A binder for this site had to solve a mixed chemical problem. Acidic, basic and oily side chains lay close together on a largely helical surface, and covering the oily ones risked burying a charge without a partner. The target was an XRE-family transcriptional regulator from Paracoccaceae, and the binder was a nanobody, numbered sequentially along its chain.

Target sequence: MDGDLDDFDRRLGERLKALRTKRGLSLADVAAEIGVSYQQMQKYEAGQNSLSVKRMLRIADLLVVDPHVILKSVFRESCEDGLYRLQPFQRTGERHRILKAYFSLPEDIRLAVWHLVEEVHGQMNRKP

Starting binder: QVQLQESGGGLEQAGDSLRLSCAASGLTIRDYSMGWFRQAPGKEREFVAYINRKGNLTYYTNSVKGRFTISRDNAKNTVYLQMNSLKPEDTAVYYCARKPPGGFLSYLSSYDYWGQGTQVTVSS

Folding the sequences together gives this model.
């Protein structure tokens, strides 16, 4: 959890730098418009200072980017790397596909698949 | 004493072009972002265009994209709005405004100085 928070500031800073440079803006350009020093903006992009929500919203407005998209891309990278369990989005999509495929099987094959799943699940529950 | 003065408004026909100017006196705009807003009769003042202090970043409301171009000449302390392919829906009083650092591009409250406006009327 604490490591994820440290990575958050770094990933957010990297994302903001990418958006700024794609638009051809210097650090000074953005700093001047949002009302912070050049050094403070540099630290934000390096992930060395935490960026307030208000300042992130001002930067997103300046770059004409939905702040939800910025945060979603930062969290998506973290979730993809750190959450190998079924996530709500992945679970819904994967769950739907699994159920559709399973119930499309002939009954005898479906029972064989069910027994395999129960066998493996039982073994995994006995592991600490 | 300190003012933004719009000029160049007038009566045009649909499809015509018009260039608005906004000259600053008693204040500098060189270090400031600038915006154009418009207010049609009976409607709220709305964002039209924004330009940052260097002129290398511009934004437009969707209804004017591809038709209007904001530009600036910092040596002349002036901002321009080139309005091409005018439509009757563009009829409004046009205001230029100066934006200090901070705030949001399309929020009226983010701008500290306003011109008195220039009327643009587009007949069909």
């Amino acid at each position: 959890m604490d490591g994820d928070l440290d990575d958050f500031d770094r990933r957010l800073g990297e994302r903001l730098k990418a958006l700024r440079t794609k638009r051809g803006l210097s650090l000074a350009d953005v700093a001047a418009e949002i009302g912070v020093s050049y050094q403070q903006m540099q630290k934000y992009e390096a992930g060395q200072n935490s960026l307030s929500v208000k300042r992130m919203l001002r930067i997103a407005d300046l770059l004409v980017v939905d702040p939800h998209v910025i945060l979603k891309s930062v969290f998506r990278e973290s979730c993809e790397d750190g959450l190998y369990r079924l996530q709500p989005f992945q679970r819904t999509g994967e769950r739907h596909r699994i159920l559709k495929a399973y119930f499309s099987l002939p009954e005898d094959i479906r029972l064989a698949v069910w027994h395999l799943v129960e066998e493996v699940h039982g073994q995994m529950n006995r592991k600490p | 004493q300190v003012q933004l003065q719009e000029s160049g408004g007038g009566l045009e026909q649909a499809g015509d072009s018009l260039r608005l100017s906004c000259a600053a006196s008693g204040l500098t705009i060189r270090d400031y972002s600038m915006g154009w807003f418009r207010q049609a009769p009976g409607k709220e003042r709305e964002f039209v265009a924004y330009i940052n202090r260097k002129g290398n970043l511009t934004y437009y409301t969707n209804s004017v994209k591809g038709r209007f171009t904001i530009s600036r000449d910092n040596a002349k302390n002036t901002v321009y709005l080139q309005m091409n392919s005018l439509k009757p829906e563009d009829t409004a009083v046009y205001y230029c405004a100066r934006k200090p650092p901070g705030g949001f591009l399309s929020y009226l409250s983010s701008y500290d100085y306003w011109g008195q406006g220039t009327q643009v009327t587009v007949s069909s």

All structures and outcomes were computed, by comparing predicted interfaces, and none was measured. Each trial was made on the best design so far, called the template.

## Trial 1: position 102

The first substitution was G to R at position 102 in CDR3, where the glycine formed a backbone-to-backbone hydrogen bond with target E33. Once arginine was introduced, the predicted interaction weakened, and the template was kept. The variant could not be placed reliably on the target. A long, positive side chain may have been unwelcome so near target R58.

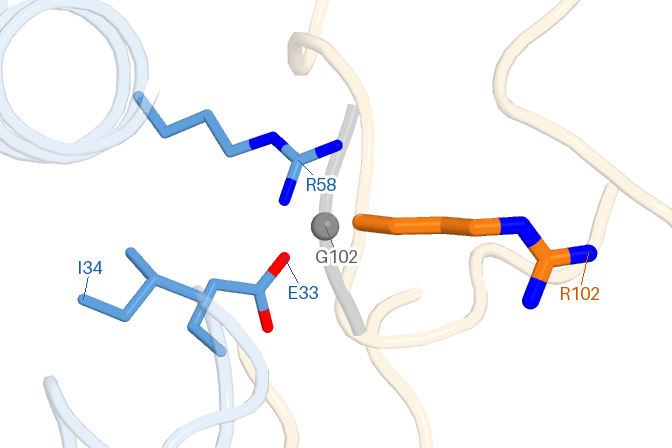
G to R at position 102, overlaid on the earlier pose near target E33, I34 and R58, with the old side chain gray, the new one orange and the target's residues blue. Throughout, dashed lines are the polar contacts of just the one model drawn; a bond that most other predictions lack is treated as absent in the text.

## Trial 2: positions 103 and 104

This trial combined G to A at position 103 with F to G at position 104. In CDR3, G103 grazed target R58 and D61, while F104 rested against target L57, R58 and D61. The variant was predicted to bind less strongly than the template and was dropped. No trustworthy pose emerged. Losing the aromatic ring was a plausible cause, although the alanine could also have contributed.

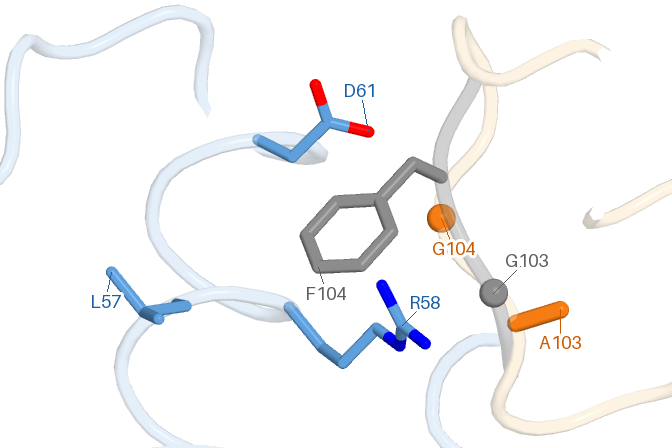
G to A at position 103 and F to G at position 104, with target L57, R58 and D61.

## Trial 3: position 54

The substitution K to N at position 54 replaced a CDR2 lysine that lay against target D29 and formed a salt bridge with it. The computed call was no difference, so lysine stayed. Asparagine hydrogen-bonded to D29 instead, suggesting that a neutral polar partner could serve this carboxylate about as well.

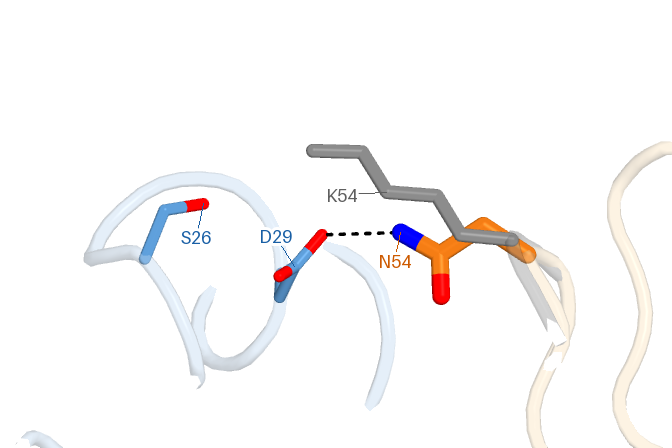
K to N at position 54, with target S26 and D29.

## Trial 4: position 101

Next came P to E at position 101, where the CDR3 proline lightly brushed target A32, E33, I34 and G35. When glutamate was modeled, the complex was destabilized, and proline was retained. The variant's position on the target was uncertain. The substitution may have loosened the loop or brought a negative charge too near target E33.

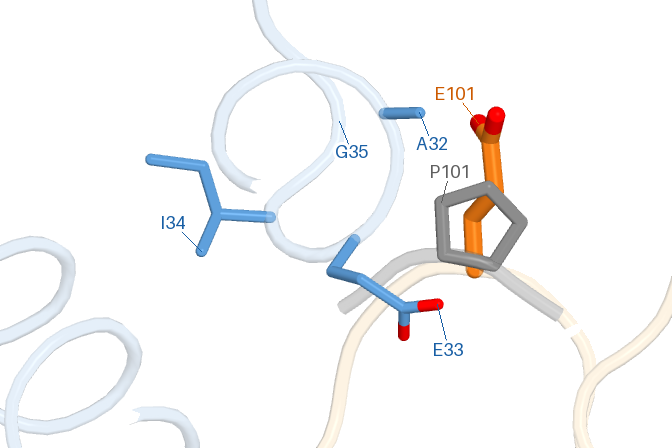
P to E at position 101, with target A32, E33, I34 and G35.

## Trial 5: position 57

The substitution L to I at position 57 reshaped a CDR2 side chain that sat against target L25 and L62. The binder's predicted hold was essentially unchanged, and the template stood. Isoleucine touched the same leucines, so moving the branch in an equally sized side chain apparently mattered little.

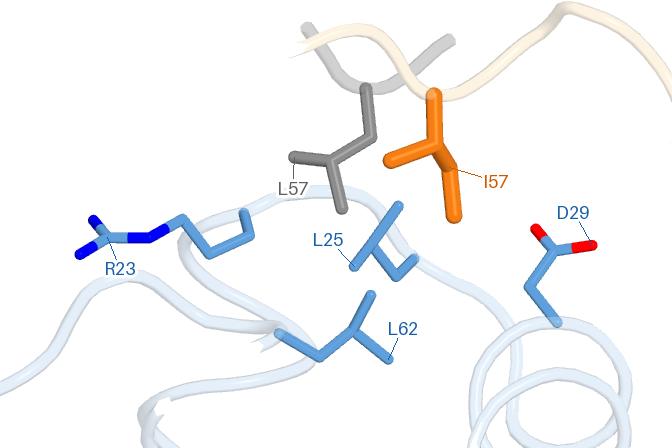
L to I at binder position 57, with target R23, L25, D29 and L62.

## Trial 6: position 59

The substitution Y to F at position 59 removed a hydroxyl in CDR2. The tyrosine hydrogen-bonded to the backbone of target L62 and packed against L62 and V64. Predicted affinity came out even with the template, which was kept. Phenylalanine retained only the V64 contact, implying that the tyrosine's interactions with L62 added little overall.

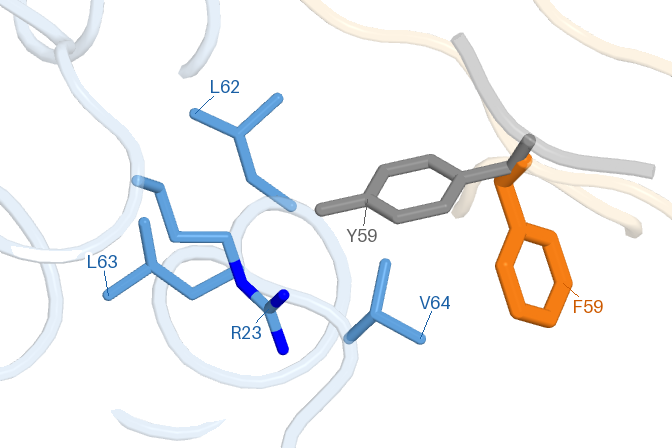
Y to F at position 59, with target R23, L62, L63 and V64.

## Trial 7: position 57

The substitution L to W at position 57 put an indole in place of the binder leucine that contacted target L25 and L62. Once tryptophan was introduced, the predicted interaction strengthened greatly, and the variant became the template.

W57 lay against target R23, L25 and L63 and hydrogen-bonded to the backbone of L62. Elsewhere, binder Y50 gained packing against target L62, binder N52 met target E33, and the backbone of binder R53 hydrogen-bonded to E33. The indole probably suited this patch because it offered both a broad nonpolar face and a hydrogen-bond donor, which neither leucine nor isoleucine could do.

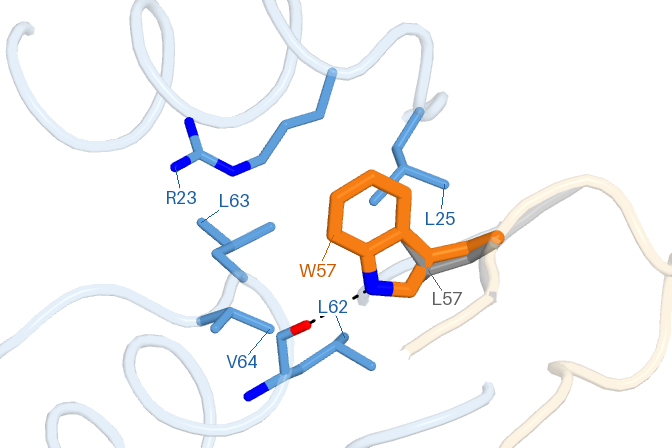
L to W at binder position 57, with the old binder overlaid on the new pose near target R23, L25, L62, L63 and V64.

## Trial 8: positions 59 and 107

This trial paired Y to P at position 59 with Y to S at position 107. By now Y59 packed only against target V64, and Y107 in CDR3 had no lasting target contact. The variant was predicted to bind more strongly than the template, and both substitutions were carried forward.

Proline kept the V64 contact, serine stayed clear of the target, and binder W57 gained packing against target L62. A smaller neighbor may have let the tryptophan settle, but an indirect effect from position 107 was also possible.

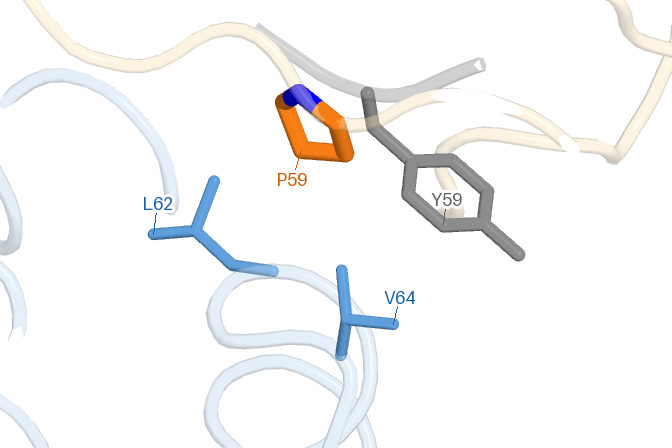
Y to P at position 59, with target L62 and V64.

## Trial 9: position 104

The substitution F to M at position 104 exchanged the ring lying on target L57, R58 and D61 for a flexible chain. The computed verdict was a tie, and phenylalanine remained. Methionine covered R58 and D61 but no longer reached target L57. Nonpolar bulk therefore seemed sufficient here, even without an aromatic ring.

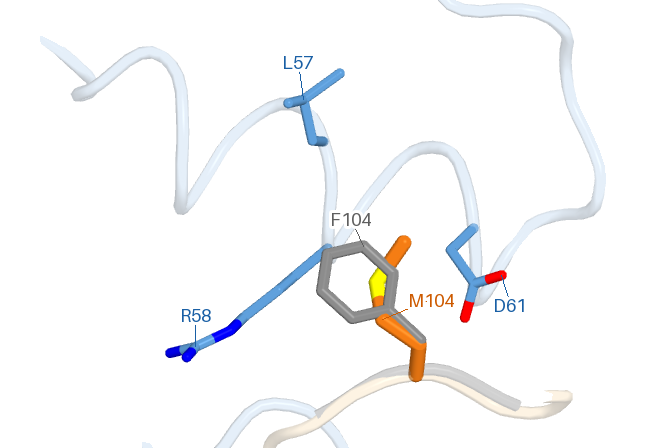
F to M at position 104, with target L57, R58 and D61.

## Trial 10: positions 54 and 103

Here K to R at position 54 accompanied G to D at position 103. K54 packed and paired with target D29, while G103 skimmed target R58 and D61. When the pair was modeled, the complex was destabilized, so neither was adopted.

Arginine kept a salt bridge to D29, and aspartate formed a new one with R58, so the charge pairs did not explain the loss. Replacing glycine may have strained CDR3, but the effects of the substitutions could not be separated.

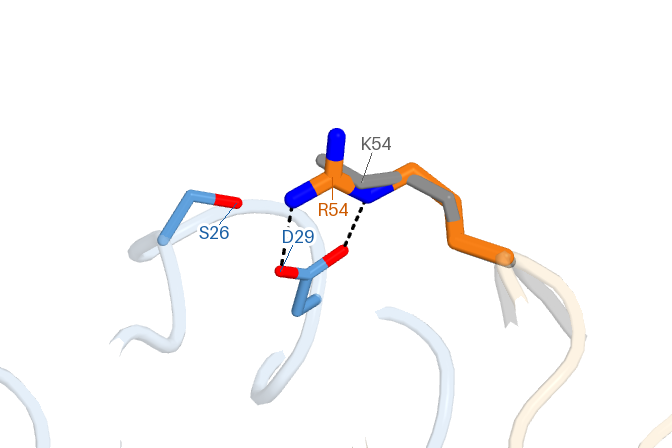
K to R at position 54, with target S26 and D29.

## Trial 11: position 50

The substitution Y to W at position 50 enlarged a CDR2 residue that hydrogen-bonded to target E33 and leaned on L62. In this variant the binder's predicted hold was stronger, and it became the template.

W50 packed against both E33 and L62 without the hydrogen bond, while binder W57 lost its packing against L62. Broader coverage by the larger ring probably outweighed those losses, especially since E33 had other polar partners.

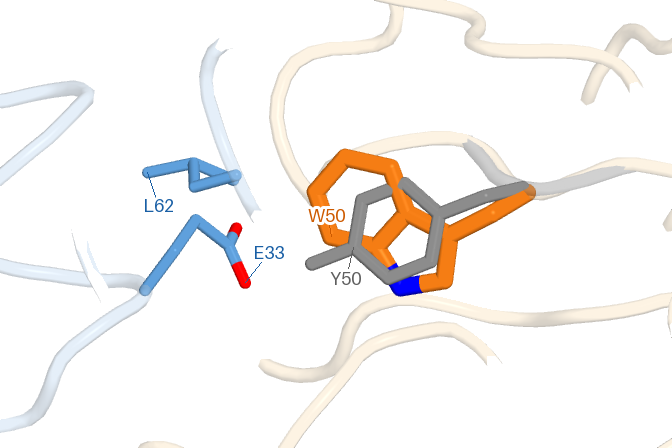
Y to W at position 50, with the old binder overlaid on the new pose near target E33 and L62.

## Trial 12: positions 106 and 108

This trial joined S to G at position 106 with L to I at position 108. Neither CDR3 residue touched the target consistently. Predicted affinity came out level with the template, which stayed in place. The replacements made no stable contacts either, which probably explained the lack of effect.

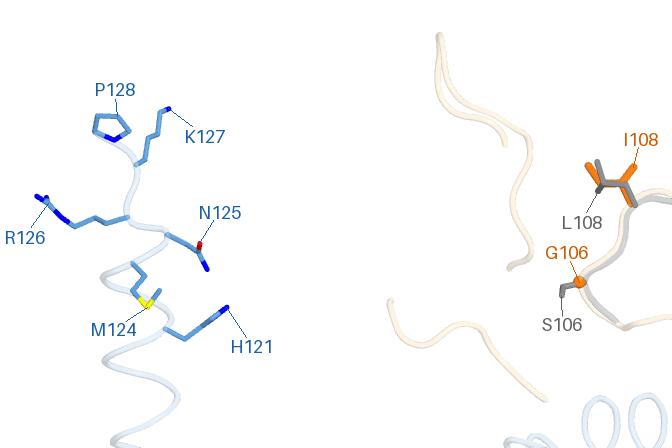
S to G at position 106 and L to I at position 108, with target H121 and M124 through P128.

## Trial 13: positions 59 and 107

The substitutions were P to E at position 59 and S to T at position 107. P59 rested on target V64, while S107 had no regular target contact. Once both were introduced, the predicted interaction weakened sharply, and the variant was discarded.

Glutamate kept the V64 contact and formed a salt bridge with target R23, while threonine remained off the interface. Binder W57, however, lost its packing on R23 and its hydrogen bond to the L62 backbone, and shifted toward target D29, V30 and E33. Glutamate may have displaced the tryptophan by competing for R23, though it was not tested alone.

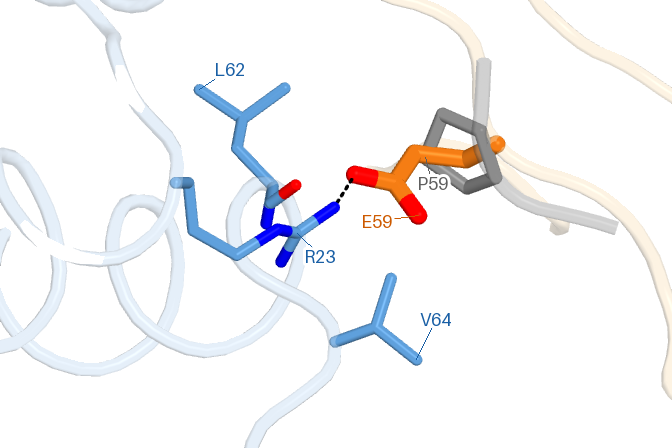
P to E at position 59, with target R23, L62 and V64.

## Trial 14: position 57

The substitution W to L at position 57 restored the binder's original residue. The tryptophan touched target R23, L25 and L63 and hydrogen-bonded to the L62 backbone. The variant was predicted to bind far less strongly than the template, so tryptophan stayed. Leucine reached only L25 and L62. The later substitutions had apparently not made the indole's reach and hydrogen bond dispensable.

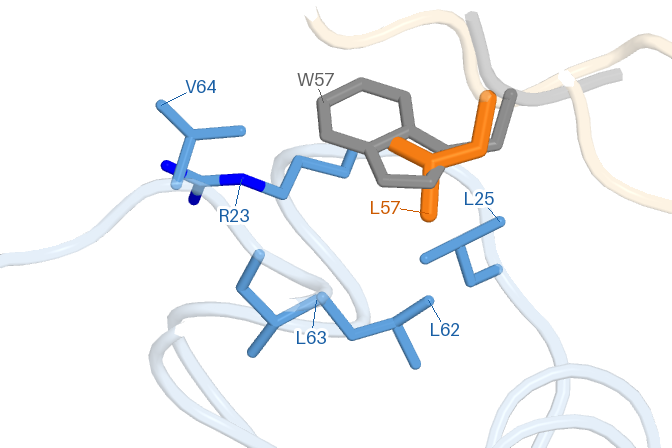
W to L at binder position 57, with target R23, L25, L62, L63 and V64.

## Trial 15: position 53

Next was R to V at position 53 in CDR2. The arginine packed against target A32 and hydrogen-bonded to its backbone, and it held E33 through a salt bridge and a backbone hydrogen bond. The computed call was worse, and arginine was retained.

Valine made no persistent contact, and binder N52 lost its packing on E33. Binder K99 picked up a salt bridge with E33, but this apparently could not replace the arginine's combination of reach, charge and hydrogen bonding.

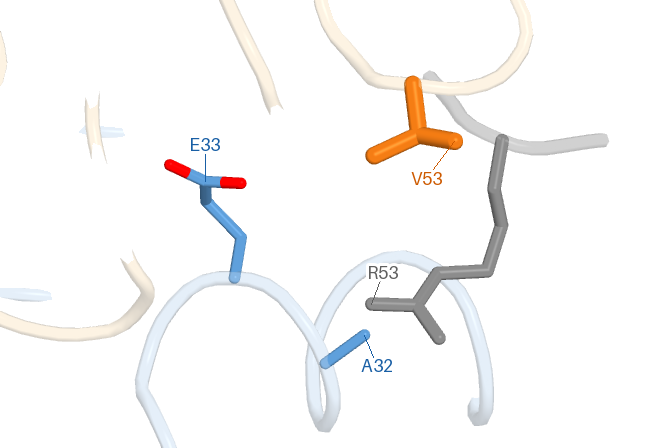
R to V at position 53, with target A32 and E33.

## Trial 16: position 108

The substitution L to I at position 108 was now made alone, at a residue with no sustained target contact. When it was modeled, the complex was essentially unaffected, and leucine stayed. Isoleucine also lay away from the target, consistent with trial 12.

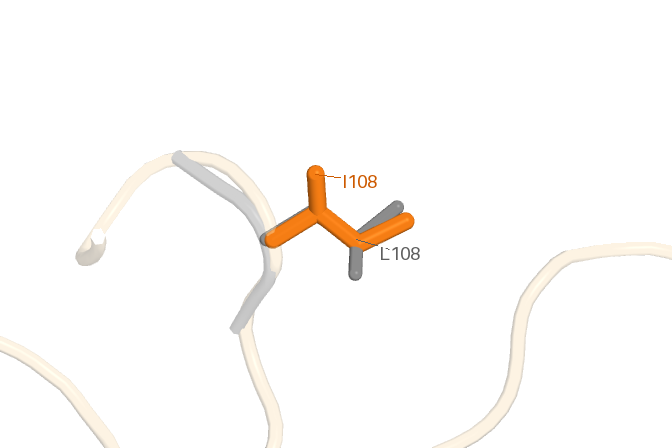
L to I at position 108, with the old binder overlaid on the new pose and no target residue near enough to draw.

## Trial 17: position 102

The substitution G to D at position 102 replaced the glycine whose backbone hydrogen-bonded to that of target E33. The binder's predicted hold was about the same, so the template was kept.

Aspartate gave up that bond for a salt bridge with target R58. Binder P101 gained packing against target E33 and G35 and a backbone hydrogen bond to R58. These gains and the loss seemed to balance. Glycine was thus not essential, and the arginine of trial 1 may have suffered from its charge or length, although it was tried on an earlier template.

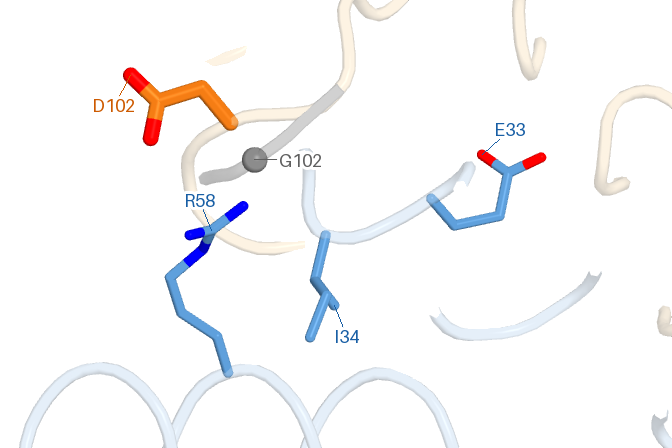
G to D at position 102, with target E33, I34 and R58.

## What the predictions favored

The best design was the template from trial 11, predicted to bind far more strongly than the start and modeled with a confident interface. It carried Y to W at position 50, L to W at position 57, Y to P at position 59 and Y to S at position 107.

Final binder: QVQLQESGGGLEQAGDSLRLSCAASGLTIRDYSMGWFRQAPGKEREFVAWINRKGNWTPYTNSVKGRFTISRDNAKNTVYLQMNSLKPEDTAVYYCARKPPGGFLSSLSSYDYWGQGTQVTVSS

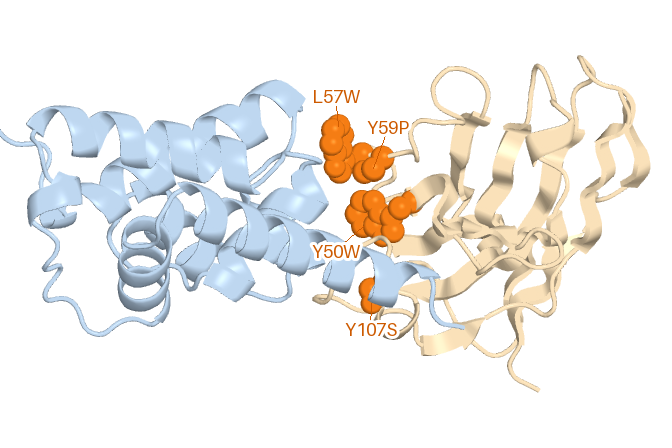
The final complex, with the target pale blue, the binder pale orange and the side chains that differ from the start as orange spheres.

The predictions favored large aromatic side chains in CDR2. Binder W57 mattered most clearly, covering target R23, L25 and L63 while hydrogen-bonding to the L62 backbone, and W50 spanned target E33 and L62. Beside them, proline at position 59 suited target V64, although its benefit was never separated from that of S107.

The target's acids were served by polar partners. Binder R53 engaged A32 and E33, supported at E33 by S33, N52 and the G102 backbone. Target D29 was met by binder N56 and by either lysine or asparagine at position 54. In CDR3, phenylalanine or methionine at position 104 covered target R58 and D61, while L105 lay against D61 and L62.

The predictions argued against shrinking binder W57, replacing R53 with valine, or placing glutamate at position 101 or arginine at 102. Glutamate at 59, replacement of G103 and removal of the side chain at 104 also appeared in losing variants, but only alongside other substitutions. No variant that added a salt bridge came out ahead, so the predictions favored broad packing with the existing polar partners preserved.